Target, an N-acetyltransferase domain-containing protein: MLDKSIPYKEVWMKRPLHLPVSKQSLPSGFSFQFYQIGDEKAWGEIESSVLEFEDQNEAAAYFQRTFAPYPEKLAQQMLFVVAPNGEKIATCTAWQKQIHAQNYPLFHWLAVKPEYQGLGVAKALVAHTLMLFQTLMKEEPTVYLHTQTWSHDAISLYEKYDFSLMSHNLNGTVNDDYPTVVQILNKLKT

Starting antibody Fv: VH: QVQLVQSGAEVKKPGASVKVSCKGSGYRFRHYDMHWVRQAPGQRLEWIGEIDPQFKLARYNQKFKGRVTLTVDISASTAYMELSSLRSEDTAVYYCARPGDYTNGMAIWGQGTLVTVSS VL: DVVMTQSPLSLPVTPGEPASISCRSSQSLLNSRGKNLLNWYLQKPGQSPQLLIYGASNRASGVPDRFSGSGSGTDFTLKISRVEAEDVGVYYCMQSLQVPYTFGQGTKVEIK

This is the structural model for those sequences.
């Protein structure tokens, strides 16, 4: 859920990949499912429901450019949560980016539909995705994520799972927003 | 309406630097890569590099040997290309371009920025 | 770098006639999913380039159906079934399989 009442500032966070993750169960009747062909629709619905996209057409276009070229990765790395009624209501992807031949694990596109928030789904999805990194990318030292200050509730959740703020972007340059991010997040904790 | 609007023409001396801006509107800037392409007079199009604005990850044509830096300011929906140690052969029109919605082909182009390098 | 070679480099046409442009790459443009990473652009006089064809054969949005692309691997063709006056300009093929992405020399299409 995005809080657009505060300044938009870029946030990078990192976590030791092999730091133990507390197991978190989904609520009764909910289940995990990896991406299956056709789920780009559900992905677009979930991400649009949290205002990451203006509409499902924008989300579908983004998916087609970014994820659709890698169906084998999606089948192993893109998670959904399925509600008891069969609806896909949350997603997160254990992704990666390569910079100068170095691989960077990226915790990517966590979202839970608003009507399913507050049930422990996000916590279970974070925990399960982190364990997926530990299985799939066990030689990598660190998991990274990119977000922004409008997602400060999610940032609080990430801190509970041992993500910490970075002063630098993934490419090694200084994040000029970092001092302001610290100020914004400190004010929100009071 | 999706638009890319570039900064105005520049005249530079050899050895100087130039920074060209490209402002995107009508779409979510962070969701689309930004390409930079140049065209010297009478020459073919030449790809300079691309940047993923969400992750600030750039890939470069090594022909430029670290003289090019691609950056973004997501809050301003603006991409920048900086070219340093300018030479007379860098005289060209510089374009920014964005992929189409359903393709990685460069479907949306800026109007171009003429950079002239002369002594 | 992948070298892209176009022919002809100059193509005078009479309106209403077909036109055909060849593009050859120094290596296959098929990716691991069997897709050809080959695009066609038109640069009209005094304008920025515009995308015509992507993935060797798919027309970009708003491109008339008189334009078609074909080919696979290293050998590609752009066809215009009936050239119109507005089709004049320089046509470029481009590969997007490997960095740096590279363009052909261009084919100048002009009215006789």
């Amino acid at each position: 859920m995005l809080d657009k009442s505060i300044p938009y500032k870029e946030v990078w966070m990192k976590r030791p990949l092999h730091l133990p993750v507390s197991k978190q169960s989904l609520p009764s009747g909910f289940s995990f499912q990896f991406y299956q062909i056709g789920d780009e629709k559900a992905w677009g619905e979930i991400e649009s429901s949290v205002l990451e996209f203006e509409d499902q057409n924008e989300a579908a276009a983004y998916f087609q450019r970014t994820f659709a070229p890698y169906p084998e990765k999606l089948a192993q790395q893109m998670l959904f949560v399925v509600a008891p009624n069969g609806e896909k209501i949350a997603t997160c992807t254990a992704w990666q980016k390569q910079i100068h031949a170095q691989n960077y694990p990226l915790f990517h596109w966590l979202a839970v539909k608003p009507e399913y928030q507050g049930l422990g789904v996000a916590k279970a999805l974070v925990a399960h995705t982190l364990m997926l990194f530990q299985t799939l990318m066990k030689e990598e030292p660190t998991v990274y994520l990119h977000t922004q200050t409008w997602s400060h509730d999610a940032i609080s959740l990430y801190e509970k799972y041992d993500f910490s703020l970075m002063s630098h972007n993934l490419n090694g340059t200084v994040n000029d927003d970092y001092p302001t991010v610290v100020q914004i997040l400190n004010k929100l904790k009071t | 309406q999706v638009q890319l609007v570039q900064s105005g023409a520049e005249v530079k001396k050899p050895g100087a630097s130039v920074k060209v801006s490209c402002k995107g509107s009508g779409y979510r800037f962070r969701h689309y890569d930004m390409h930079w392409v140049r065209q010297a007079p009478g020459q073919r199009l030449e790809w300079i590099g691309e940047i993923d604005p969400q992750f600030k990850l750039a890939r470069y044509n090594q022909k430029f040997k670290g003289r090019v830096t691609l950056t973004v300011d997501i809050s301003a929906s603006t991409a920048y290309m900086e070219l340093s140690s300018l030479r007379s052969e860098d005289t060209a029109v510089y374009y920014c371009a964005r992929p189409g919605d359903y393709t990685n082909g460069m479907a949306i182009w800026g109007q171009g920025t003429l950079v002239t390098v002369s002594s | 770098d992948v070298v892209m070679t176009q022919s002809p480099l100059s193509l005078p046409v009479t309106p209403g006639e077909p036109a055909s442009i060849s593009c050859r790459s120094s290596q296959s443009l098929l990716n691991s999913r069997g897709k050809n990473l080959l695009n066609w652009y038109l640069q009209k006089p005094g304008q920025s380039p515009q995308l015509l064809i992507y993935g060797a054969s798919n027309r970009a949005s708003g491109v008339p159906d008189r334009f078609s692309g074909s080919g696979s691997g290293t050998d590609f063709t752009l066809k215009i079934s009936r050239v119109e006056a507005e089709d004049v300009g320089v046509y470029y093929c481009m590969q997007s399989l490997q960095v740096p992405y590279t363009f052909g020399q261009g084919t100048k299409v002009e009215i006789k």

The site comprised a strand surface (W12, K97, L106, H108, H146), a neighbouring helix bearing Y62 and R65, and an acidic patch (E52, E54, E58). The heavy chain (HC) made most of the contacts, while the light chain (LC) reached P69. Antibody residues carry a chain prefix and target residues none, and numbering is sequential along each chain. All structures and binding outcomes were computational predictions, not experimental measurements.

## Variant 1: HC Q54Y + N104Y

Tyrosines replaced HC Q54, which formed a backbone hydrogen bond with H146, and HC N104, which grazed R65. Predicted binding was reduced relative to the starting design. No reliable pose emerged, and neither substitution could be blamed individually.

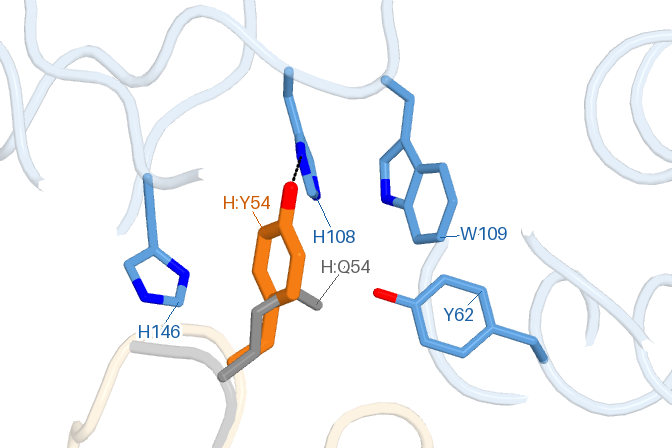
HC Q54Y near Y62, H108, W109 and H146, with the old side chain gray, the new one orange and target residues blue. Throughout, dashed lines are the polar contacts of just the one model drawn; only those that persist from model to model count as bonds in the text.

## Variant 2: HC R28D

Aspartate replaced HC R28, a CDR-H1 residue that lay against F53 and formed salt bridges with E54 and E58. Computed binding went down. The complex could not be modelled with confidence, but repulsion from the acidic patch was a plausible cause.

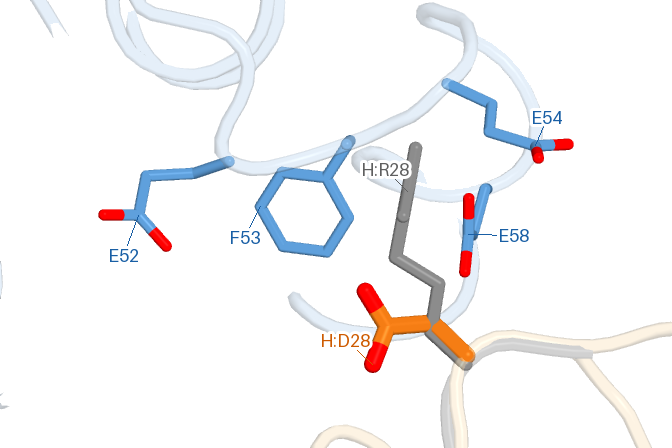
HC R28D beside E52, F53, E54 and E58.

## Variant 3: HC F55Y

This substitution added a hydroxyl to HC F55 in CDR-H2, which nestled among W12, K97, L106, H108 and H146. Predicted affinity increased greatly, making this the best design so far. Tyrosine kept those contacts and hydrogen-bonded to H108, while HC L57 gained contact with Y104 and L170. The hydroxyl probably anchored a ring that already fitted well.

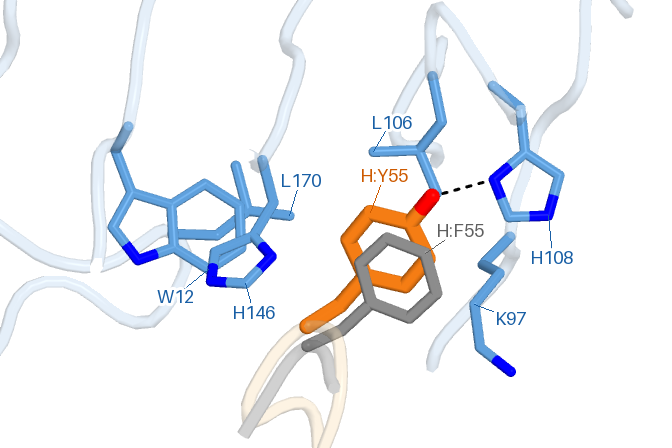
HC F55Y among W12, K97, L106, H108 and H146.

## Variant 4: HC Y32V

HC Y32 in CDR-H1, which rested against R65, became valine. The predicted effect was negative. Valine scarcely reached R65, and HC R98 now lay near that arginine, suggesting that the ring had both supplied packing and separated like charges.

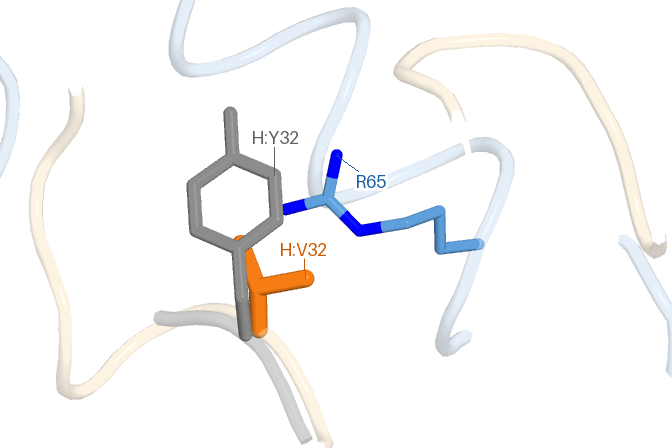
HC Y32V next to R65.

## Variant 5: HC Y55R + R59Y

Arginine replaced HC Y55 on the strand surface, and tyrosine replaced HC R59, which contacted I99. The pair was predicted to weaken binding severely. No dependable pose was obtained. Trading the ring for a positive charge near K97 may have been costly, although the substitutions were not separated.

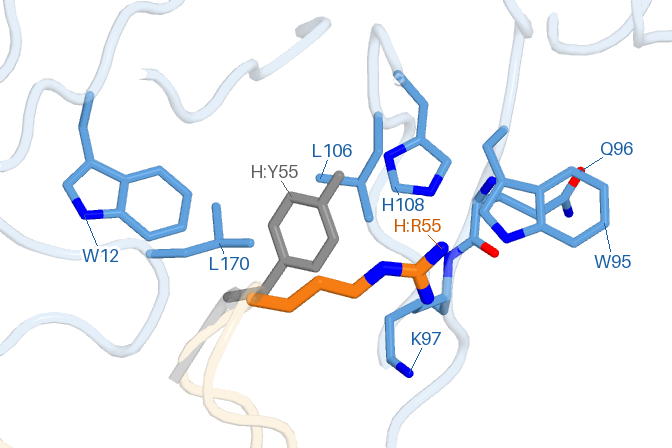
HC Y55R, laid onto the earlier design's pose, near W12, K97, L106 and H108.

## Variant 6: HC R28F + Y55F

Phenylalanines replaced HC R28, the partner of E54 and E58, and HC Y55, the partner of H108. Computed binding went down sharply. HC F28 leaned on E52 and F53 without salt bridges, and HC F55 lost contact with H108 and H146. Undoing the earlier tyrosine substitution could have explained the decline, leaving the effect of HC R28F uncertain.

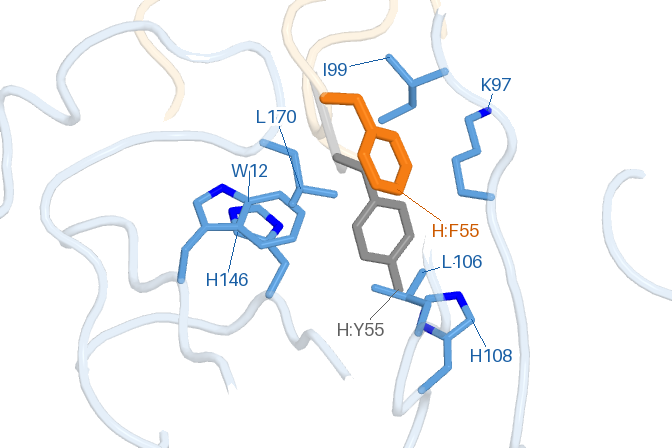
HC Y55F among W12, K97, I99, L106 and H108.

## Variant 7: HC A58F

HC A58 in CDR-H2, which only brushed I99, was enlarged to phenylalanine. Predicted binding was essentially unchanged, and alanine was retained. The ring likewise made only marginal contact with I99, so its bulk apparently added little to the interface.

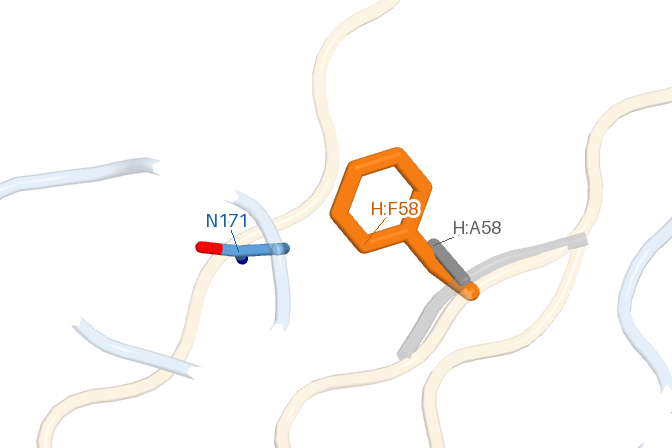
HC A58F with N171.

## Variant 8: HC R28T

Threonine took the place of HC R28, removing its salt bridges to E54 and E58. Predicted binding was improved, and the substitution joined HC F55Y in the best design so far. HC T28 hydrogen-bonded to E58, and HC H31 gained a hydrogen bond to E52. A short, neutral donor seemed to suit this patch, engaging it without aspartate's repulsion or arginine's flexibility.

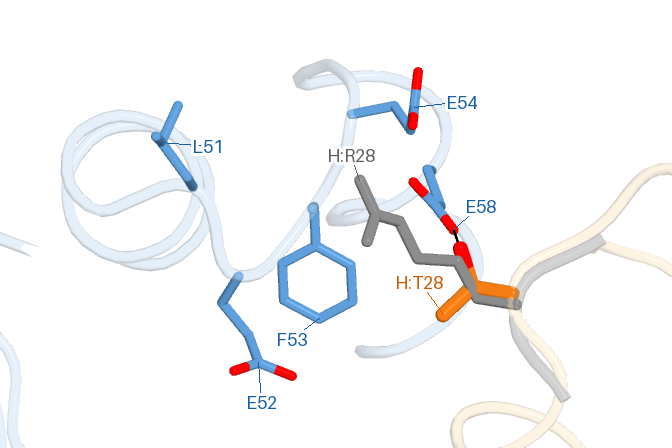
HC R28T beside E52, F53, E54 and E58.

## Variant 9: LC R33Y

Tyrosine replaced LC R33 in CDR-L1, which touched P69 and P71 and hydrogen-bonded to the A68 backbone. The predicted effect was neutral, so arginine stayed. The ring lay along P69, Y70 and P71, perhaps offsetting the lost hydrogen bond with broader packing.

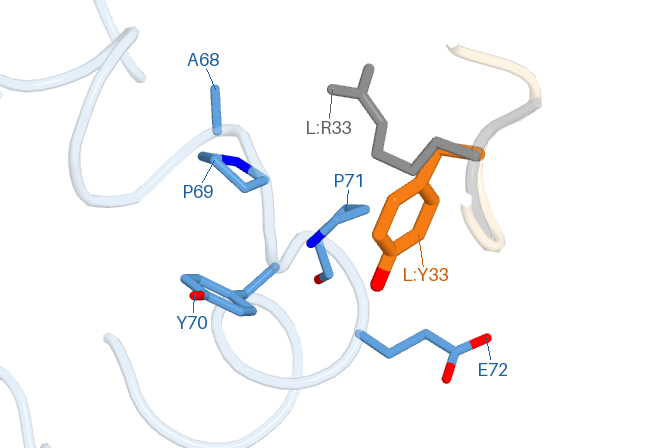
LC R33Y alongside A68, P69, Y70 and P71.

## Variant 10: HC H31F + Q54M

HC H31, which contacted F53 and Y62 and hydrogen-bonded to E52 and E58, became phenylalanine. HC Q54, then hydrogen-bonded to H108, became methionine. Predicted affinity increased, and both were carried forward.

HC F31 settled against F53, E58 and Y62, and HC M54 against Y62, H108 and W109. Their respective backbone hydrogen bonds with R65 and H146 persisted. Nonpolar packing around Y62 plausibly outweighed the lost side-chain hydrogen bonds, though neither substitution could be credited alone.

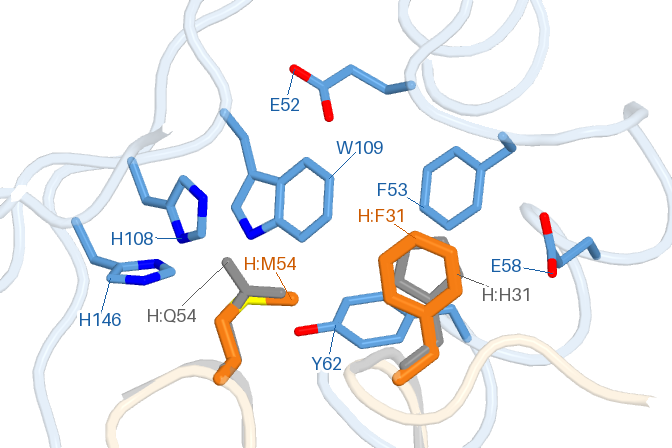
HC H31F + Q54M near F53, E58, Y62, H108 and W109.

## Variant 11: HC F31N + Y32R

Asparagine replaced HC F31, which lay against F53, E58 and Y62, and arginine replaced HC Y32 beside R65. Predicted binding was greatly reduced. With no trustworthy pose, the cause remained uncertain, but lost aromatic packing and repulsion from R65 could both have contributed.

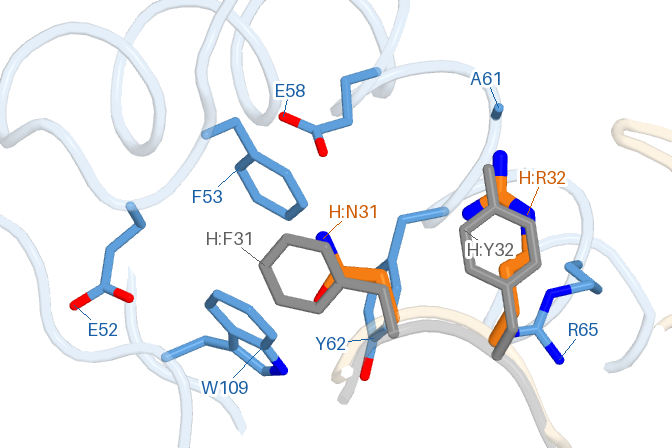
HC F31N + Y32R near F53, E58, Y62 and R65.

## Variant 12: HC A58V

Valine was substituted for HC A58, still in glancing contact with I99. Predicted affinity decreased. Valine made no persistent target contact, while HC L57 lost contact with Y104, HC R59 lost contact with I99, and HC Y102 lost its hydrogen bond to the N57 backbone. The loop may have shifted, but the contacts did not explain why the larger phenylalanine had been tolerated.

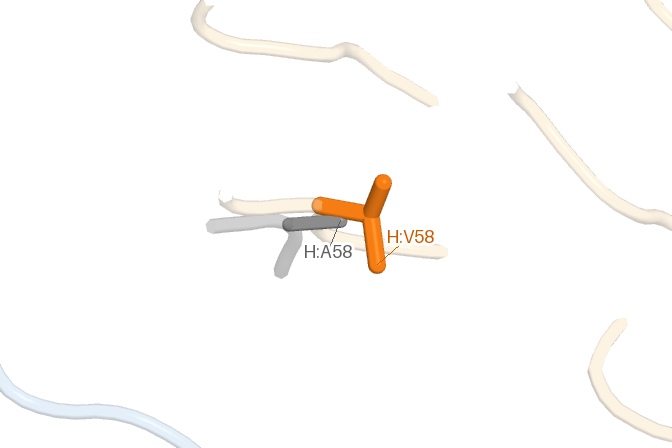
HC A58V, with no target residue close enough to be drawn.

## Variant 13: LC R33Y

Tyrosine again replaced LC R33, which in the best design so far touched only P71. Computed binding stayed about level, and the substitution was not kept. The ring spanned P69 through E72, suggesting that extra contact along this stretch counted for little.

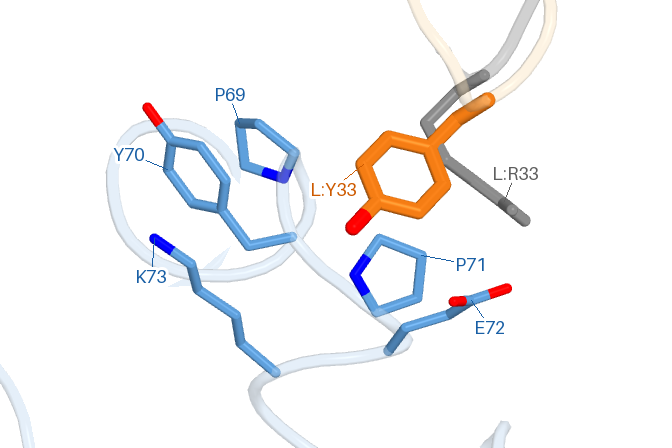
LC R33Y alongside P69, Y70, P71 and E72.

## Variant 14: HC Y55M

Methionine replaced HC Y55, which covered the strand surface and hydrogen-bonded to H108. This was predicted to weaken binding. Methionine retained W12, L106 and H146 but lost K97 and H108, so a flexible hydrophobic chain appeared unable to stand in for the ring and its hydroxyl.

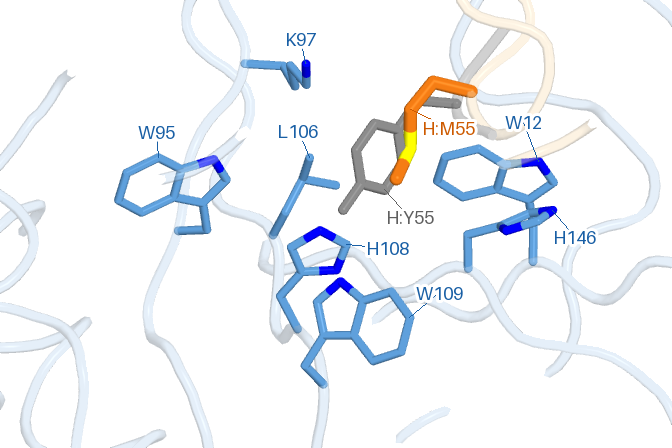
HC Y55M among W12, K97, L106, H108 and H146.

## The resulting design

The best design overall carried HC R28T + H31F + Q54M + F55Y. Its interface was modelled with confidence, and its predicted binding was greatly improved over the start.

Final sequence: VH: QVQLVQSGAEVKKPGASVKVSCKGSGYTFRFYDMHWVRQAPGQRLEWIGEIDPMYKLARYNQKFKGRVTLTVDISASTAYMELSSLRSEDTAVYYCARPGDYTNGMAIWGQGTLVTVSS VL: DVVMTQSPLSLPVTPGEPASISCRSSQSLLNSRGKNLLNWYLQKPGQSPQLLIYGASNRASGVPDRFSGSGSGTDFTLKISRVEAEDVGVYYCMQSLQVPYTFGQGTKVEIK

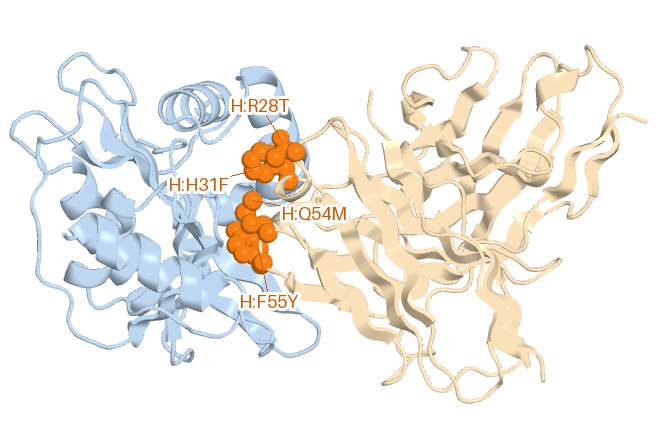
The final complex, with the target pale blue, the binder pale orange and side chains that differ from the start as orange spheres.

The predictions favored an interface carried by CDR-H1 and CDR-H2. The clearest preference was for tyrosine at HC 55, combining aromatic packing with a hydrogen bond to H108. They also favored a small, neutral donor at HC 28 facing E58, a ring at HC 32 against R65 and, as a pair, phenylalanine at HC 31 and methionine at HC 54 around Y62. Salt bridges from HC D52 to K97 and HC K56 to E10, and the helix contacts of HC Y102, were also present, although these residues were never varied.

The predictions argued against a negative charge at HC 28, valine at HC 32 or HC 58, and giving up HC Y55. Less certainly, because the evidence came from paired substitutions, they disfavored arginine at HC 32 or HC 55, beside the target's own positive charges. Added rings at HC 58 and LC 33 brought no predicted benefit.